The target is Protein GrpE from Candidatus Peregrinibacteria.

Target sequence: MTVPTPPLDIALLRAEIEKLRAEVQTFKELAARAQADLQNARARMGKEAEEMRVFAAELLIRQLLPTIDSLRRACRHLPADLQSHEWVKGVLSTEQEFLRQLKSIGCESIDAMGKSVDPLQHEVLLTVPGEEGEVIEVIEDGYLFHGKVLRPAKVKVGQGV

Starting minibinder: MSRRRSSSIRRRLAAIIRALLKWVDYFLYFFERHGGGNSDSIEEIRREKAQLEEILEELEREA

Structure prediction before any mutation:
Amino acid sequence: MTVPTPPLDIALLRAEIEKLRAEVQTFKELAARAQADLQNARARMGKEAEEMRVFAAELLIRQLLPTIDSLRRACRHLPADLQSHEWVKGVLSTEQEFLRQLKSIGCESIDAMGKSVDPLQHEVLLTVPGEEGEVIEVIEDGYLFHGKVLRPAKVKVGQGV
Amino acid sequence: MSRRRSSSIRRRLAAIIRALLKWVDYFLYFFERHGGGNSDSIEEIRREKAQLEEILEELEREA
């Protein structure tokens, strides 16, 4: 009667399985941490890139303001008989196209004409005849950038009767 | 990756300057046709146009 050779193997195999299970768990934990770190780094890089884009746009807009002001002032002072001229329609159309492009990056002109004065968005230069507390004339346009006042509009306000 | 995002913002900013230059060109052409304007103001706008053209060229140049 032969006694079976004890499997080398059952005790050693169970030990090797537990060792391998521990190694797999360690690698799973390392992989999970590495993945989380990568996701966090990507999120931070995305936020920083957006902040840089916003800042670059603000710097450019501030460089453009003198030219924008010159053109808008000139358009406001066009003689009435020229305002229906074909070329003036083209000038005003290009102005609207430009304003649409500004809006696409978060910059909007402040719509002040005919509105109630808002000290956060309007700088009152003087009062004139007109409805009390209403913007009667816009002297220099103001701008919002990502919902914040980049520059207030300079306005004339009604003094009442 | 950073370079790619910077290229996207450069394209958007270039489009804005192109729109502003189009507005400037229409305005200057109008004044040439009708001959009425403050010559100092027109010359200032021409100088501003040249500055905008330099900025646009830089923005359209790929890094």

All structures here are computed, and every outcome reflects a predicted interface rather than a measured affinity.

## Round 1: position 23

Bearing the p.Trp23Leu substitution, the binder is predicted to bind far less strongly than the starting design, which stays the template. Trp23, on the binder's first helix, lies against target Leu71, Arg72, Val91, Thr94, Glu95 and Phe98. With leucine, the binder cannot be placed reliably, perhaps because a small side chain leaves this broad site underfilled.

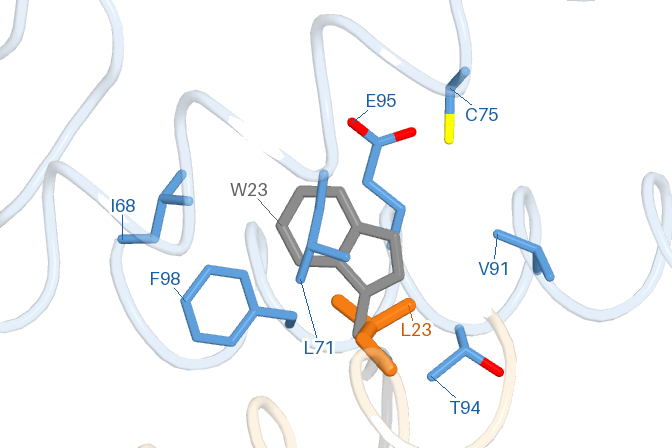
The p.Trp23Leu site, with the old side chain gray, the new one orange and target residues, including Leu71 and Phe98, blue. The close-ups each come from a single predicted structure, whose polar contacts are dashed; only those that persist from model to model count as bonds in the text.

## Round 2: position 23

The model says p.Trp23Ile greatly weakens the interface, so the template stands. Again no dependable binding arrangement emerges. Isoleucine and leucine are both hydrophobic, which suggests that the site needs the size and flat face of tryptophan's ring as well.

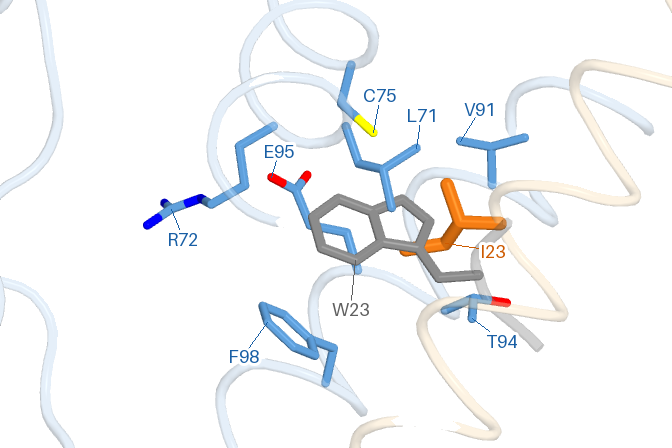
The p.Trp23Ile site with target Leu71, Val91 and Phe98.

## Round 3: position 48

As a result of p.Glu48Asn, predicted affinity rises sharply, and this variant becomes the template. On the binder's second helix, Glu48 rests against target Thr67. Asparagine keeps that contact and adds a hydrogen bond to target Ser70. A shorter, neutral amide, able both to donate and to accept hydrogen bonds, probably suits these hydroxyl-bearing neighbours better than a carboxylate.

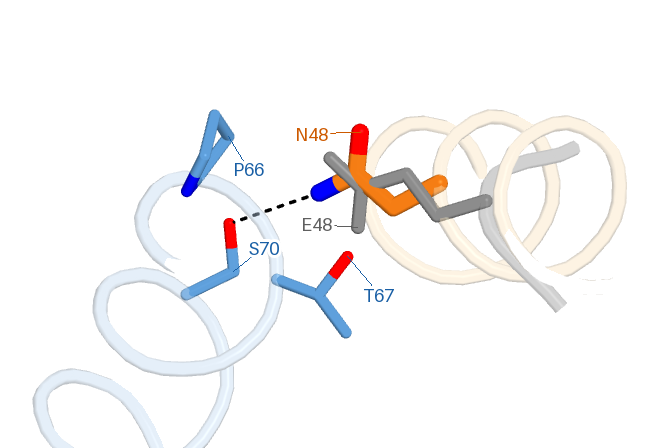
The p.Glu48Asn site with target Pro66, Thr67 and Ser70.

## Round 4: position 52

What p.Leu52Val does to modelled binding is strengthen it, and the substitution joins Asn48 in the template. Leucine meets target Thr67, while valine also reaches Leu64. Binder Ile17 gains target Leu64 too, binder Phe31 meets target Leu78, and binder Asn48 hydrogen-bonds to the target backbone at Pro66. The smaller side chain may let the helices settle closer.

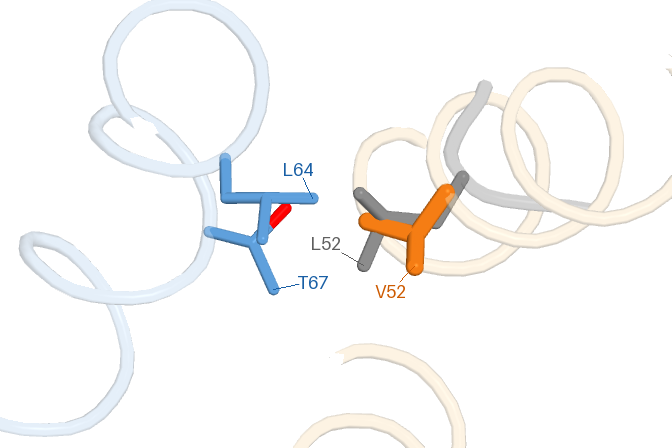
The p.Leu52Val site with target Leu64 and Thr67.

## Round 5: positions 5 and 23

Bearing p.Arg5Glu + p.Trp23Arg, the binder is expected to bind much less strongly, and neither is kept. Glutamate would remove the like-charge pairing of binder Arg5 with target Arg53, but the variant has no trustworthy placement. Putting a charge into tryptophan's largely hydrophobic site is the likelier cause, although the two effects cannot be separated.

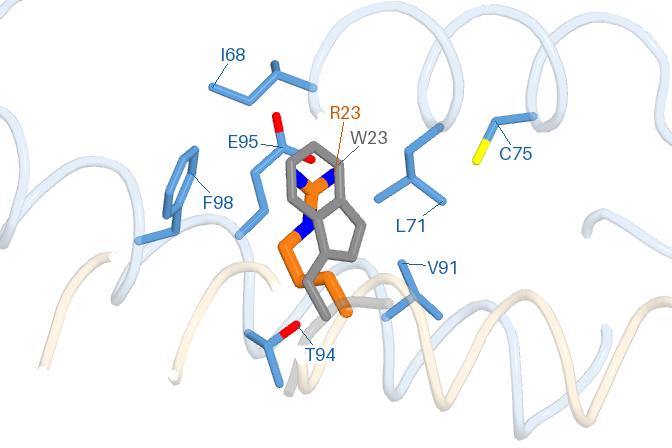
The p.Trp23Arg site with target Leu71, Val91 and Phe98.

## Round 6: position 30

The model says p.Phe30Leu leaves the interface about as strong, and the template keeps phenylalanine. The ring touches target Leu82, His85, Trp87 and Val88. Leucine gives up Leu82 and His85 but picks up Val91, so a different set of hydrophobic contacts apparently serves equally well.

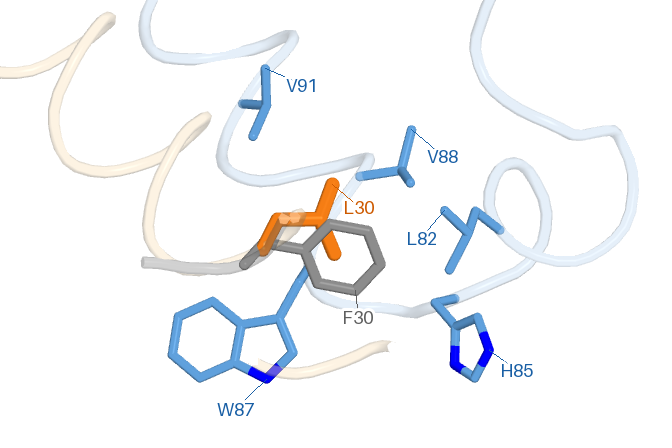
The p.Phe30Leu site with target Leu82, His85, Trp87, Val88 and Val91.

## Round 7: positions 16 and 26

With p.Ile16Val + p.Tyr26Ala, predicted affinity is neither gained nor lost, and the template stands. Binder position 16 trades target Phe98 for Leu102 while keeping Gln101 and Ile105. Position 26 loses target Trp87, Gly90 and Thr94, retaining Val91. New contacts from binder Ile55 and Leu59 to target Leu60 might offset the trimming.

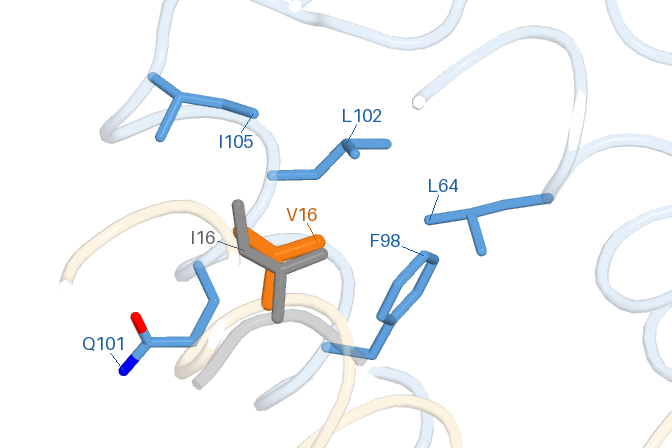
The p.Ile16Val site with target Phe98, Gln101, Leu102 and Ile105.

## Round 8: position 12

The p.Arg12Phe substitution severely weakens computed binding and is dropped. Binder Arg12 lies along target Ile105 and hydrogen-bonds to the backbone of Ser104. Phenylalanine preserves the Ile105 contact but has no side-chain donor, so losing the polar or charged tip is a plausible explanation.

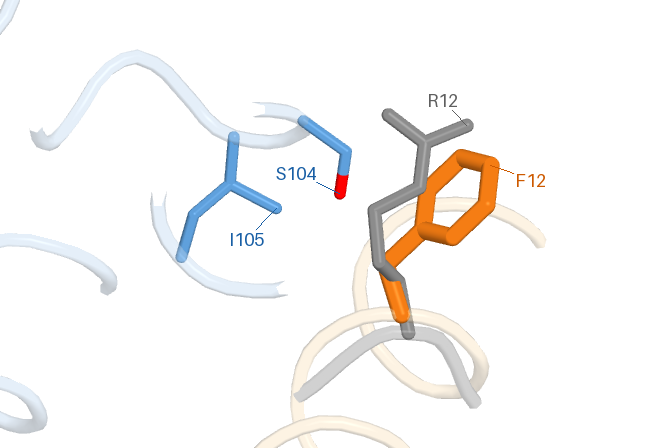
The p.Arg12Phe site with target Ser104 and Ile105.

## Round 9: positions 13 and 31

Bearing p.Leu13His + p.Phe31Met, the binder is predicted to bind more strongly, and both enter the template. Histidine keeps target Leu60 and exchanges Ala57 for Ala56, while methionine meets target Leu78 as phenylalanine did. Binder Phe30 now reaches Leu78 as well, binder Ile16 leaves target Phe98, and binder Arg5 no longer crowds target Arg53. Relieving that repulsion may help, but neither substitution can be credited alone.

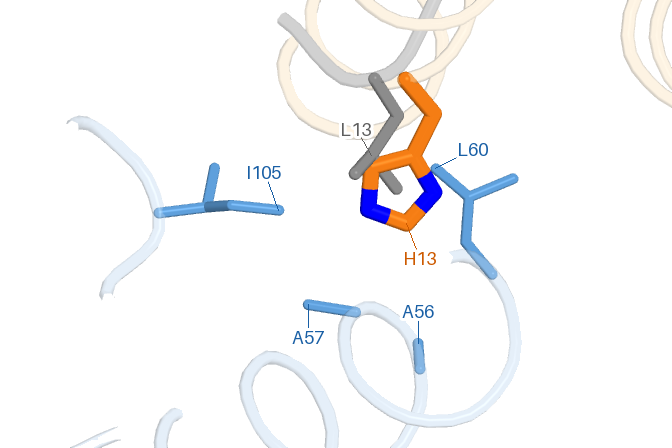
The p.Leu13His site with target Ala56, Ala57 and Leu60.

## Round 10: position 20

The model says p.Leu20Phe weakens the interface, so leucine stays. Both side chains sit among target Leu64, Thr67, Ile68 and Phe98. With the ring, however, binder Glu44 loses its salt bridge to target Arg73, and binder Asn48 swaps its hydrogen bond to the target's Pro66 backbone for one to Thr67. The added bulk seems to shift the binder's second helix.

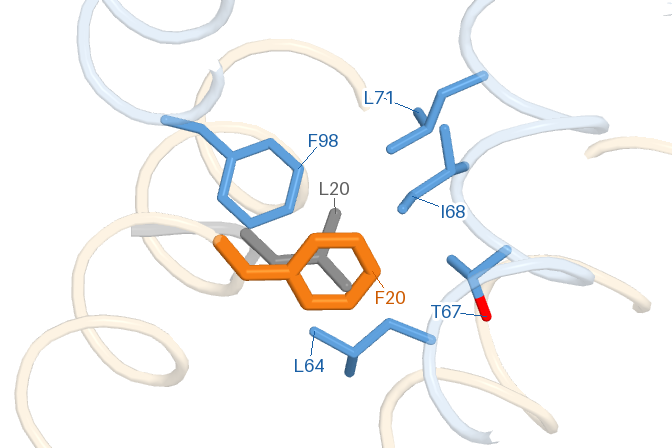
The p.Leu20Phe site with target Leu64, Thr67, Ile68 and Phe98.

## Round 11: position 16

With p.Ile16Val alone, expected affinity is essentially unchanged, as is the template. Valine loses target Leu60 but holds Gln101 and Ile105, and binder Ala19 also meets Gln101. Isoleucine's extra carbon appears dispensable.

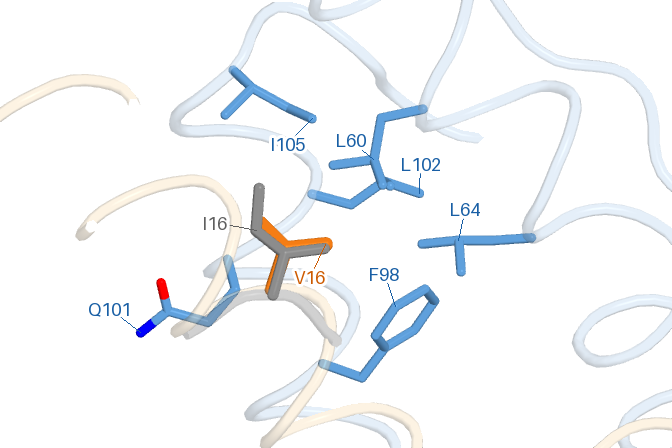
The p.Ile16Val site with target Leu60, Gln101 and Ile105.

## Round 12: position 26

What p.Tyr26Ala does to predicted binding is leave it much as it is, and the template retains tyrosine. Alanine again keeps only target Val91, and binder Lys22 loses target Thr94, while binder His34 gains target Trp87. Tyrosine's broad coverage seems to contribute little overall.

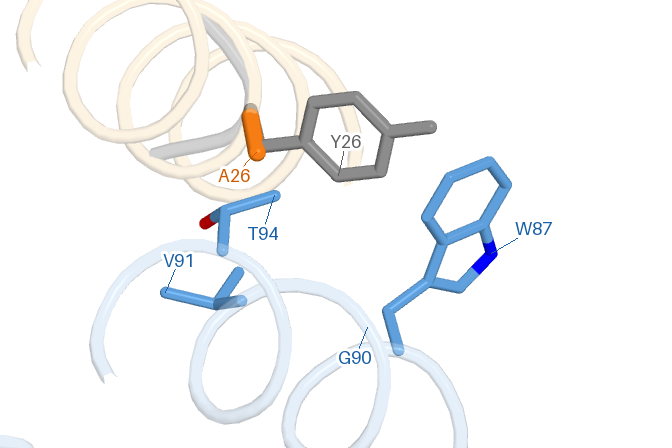
The p.Tyr26Ala site with target Trp87, Gly90, Val91 and Thr94.

## Round 13: position 34

Bearing p.His34Met, the binder is modelled as binding far less strongly, and the substitution is set aside. Methionine still touches target His85, in a loop, but lacks histidine's hydrogen bond to it. Farther away, binder Arg5 again approaches target Arg53, and binder Arg12 leaves target Ile105. These shifts do not establish why the drop is so large.

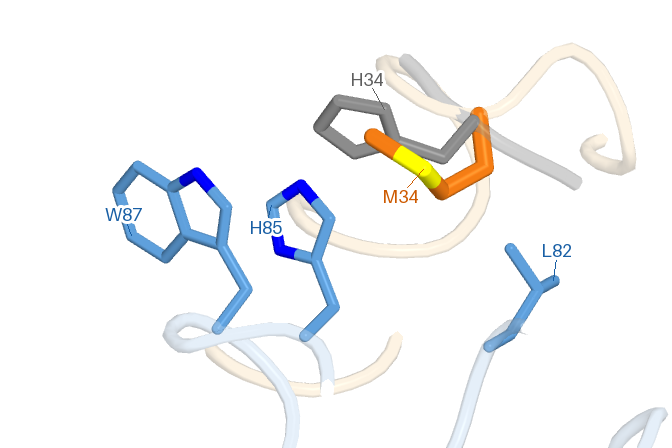
The p.His34Met site with target Leu82, His85 and Trp87.

## Round 14: position 16

The model says p.Ile16Phe weakens the interface, and isoleucine remains. The ring leaves target Leu60 and adds Leu64, Phe98 and Leu102, yet binder Phe30 loses target Leu78. Since valine is tolerated, excess bulk probably disturbs the fit despite the wider contact.

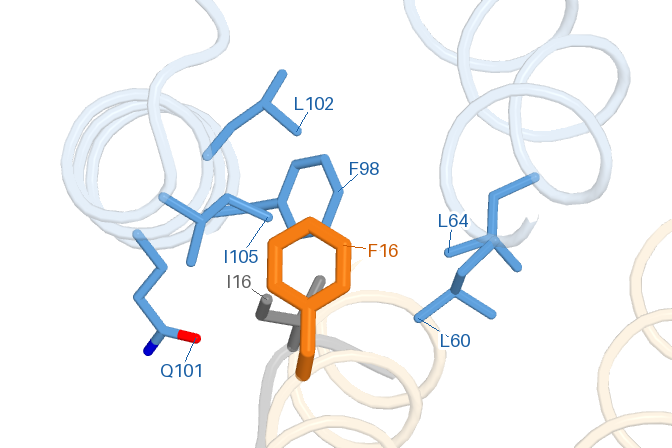
The p.Ile16Phe site with target Leu64, Phe98 and Leu102.

## Round 15: position 34

After p.His34Ser, computed affinity is about the same, and the template stands. Serine touches target Leu82 and gives up His85 entirely, hydrogen bond included. The loss of that bond is therefore unlikely to explain methionine's result, and a long nonpolar side chain may simply suit this spot poorly.

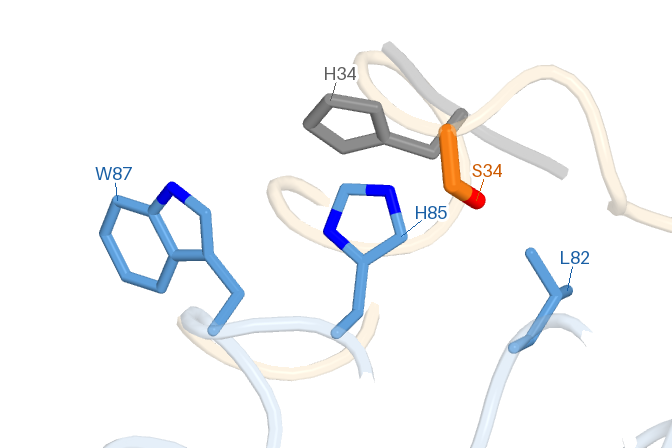
The p.His34Ser site with target Leu82, His85 and Trp87.

## Round 16: positions 22 and 26

Together, p.Lys22Arg + p.Tyr26Ala leave predicted binding as it is, and neither is adopted. Arginine only grazes target Thr94, where lysine rests against it, and alanine once more keeps just target Val91. As p.Tyr26Ala is neutral alone, the choice of basic residue at 22 appears to matter little.

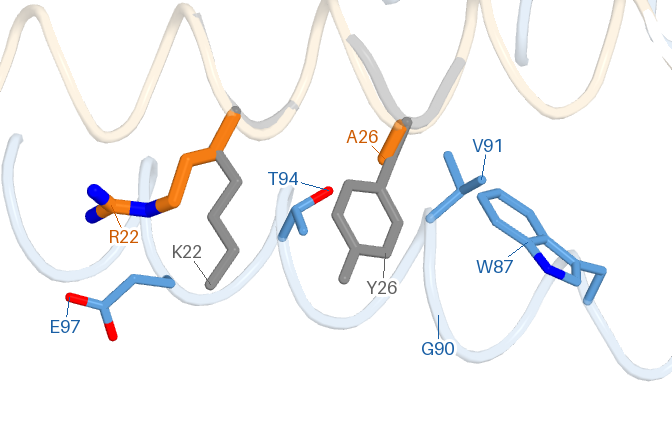
The p.Lys22Arg + p.Tyr26Ala sites with target Trp87, Val91 and Thr94.

## Round 17: position 55

Bearing p.Ile55Leu, the binder is expected to bind with similar strength, so the template is unchanged. Either isomer meets target Gln63 from the binder's second helix, suggesting that branching is unimportant here.

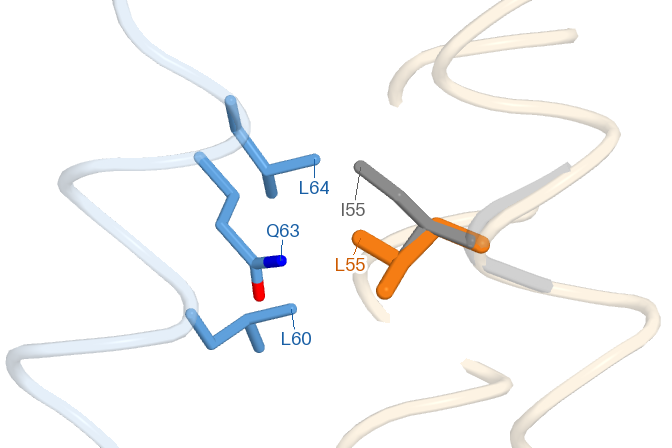
The p.Ile55Leu site with target Leu60, Gln63 and Leu64.

## Round 18: position 20

The model says p.Leu20Arg drastically weakens the interface, and it is not kept. No credible bound position is found. Arginine would bring both length and charge among target Leu64, Ile68 and Phe98, a hydrophobic site that already appears too tight for phenylalanine.

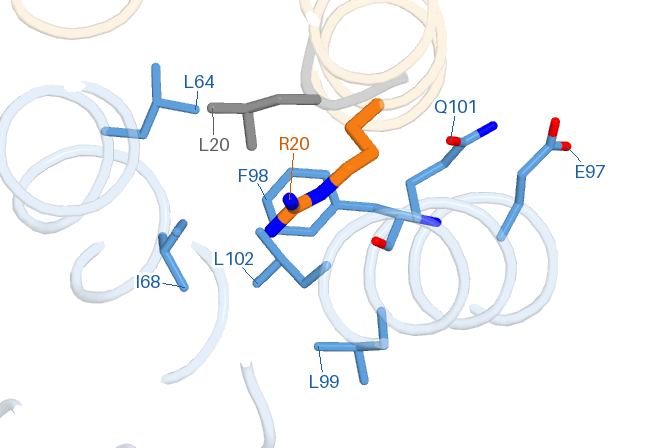
The p.Leu20Arg variant laid onto the earlier design's pose, with target Leu64, Ile68 and Phe98.

## The final design

The best design is the round 9 template, carrying p.Leu13His + p.Phe31Met + p.Glu48Asn + p.Leu52Val. Its interface is confidently modelled, and its predicted binding far exceeds that of the starting design.

Final sequence: MSRRRSSSIRRRHAAIIRALLKWVDYFLYFMERHGGGNSDSIEEIRRNKAQVEEILEELEREA

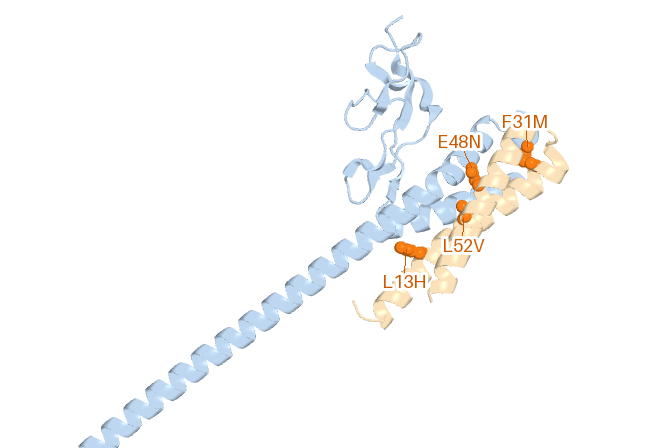
The whole final complex, with the target pale blue, the binder pale orange and side chains that differ from the start as orange spheres.

## What the target wants

The predictions favor a hydrophobic core on the binder's first helix, with tryptophan at 23 against target Leu71 and Phe98, and leucine at 20 against target Leu64 and Ile68. Beside it, they favor isoleucine or valine at 16 and arginine at 12, near target Ile105. On the second helix, they favor a short neutral amide at 48, hydrogen-bonding around target Pro66 and Ser70, and compact valine at 52. Binder His13 and Met31 are supported only as a pair.

Binder positions 22, 26, 30 and 55 accept the alternatives tried, and 34 takes histidine or serine. The changes to avoid, by these predictions, are smaller aliphatic residues at 23, arginine at 20 and probably at 23, phenylalanine at 12, 16 or 20, and methionine at 34.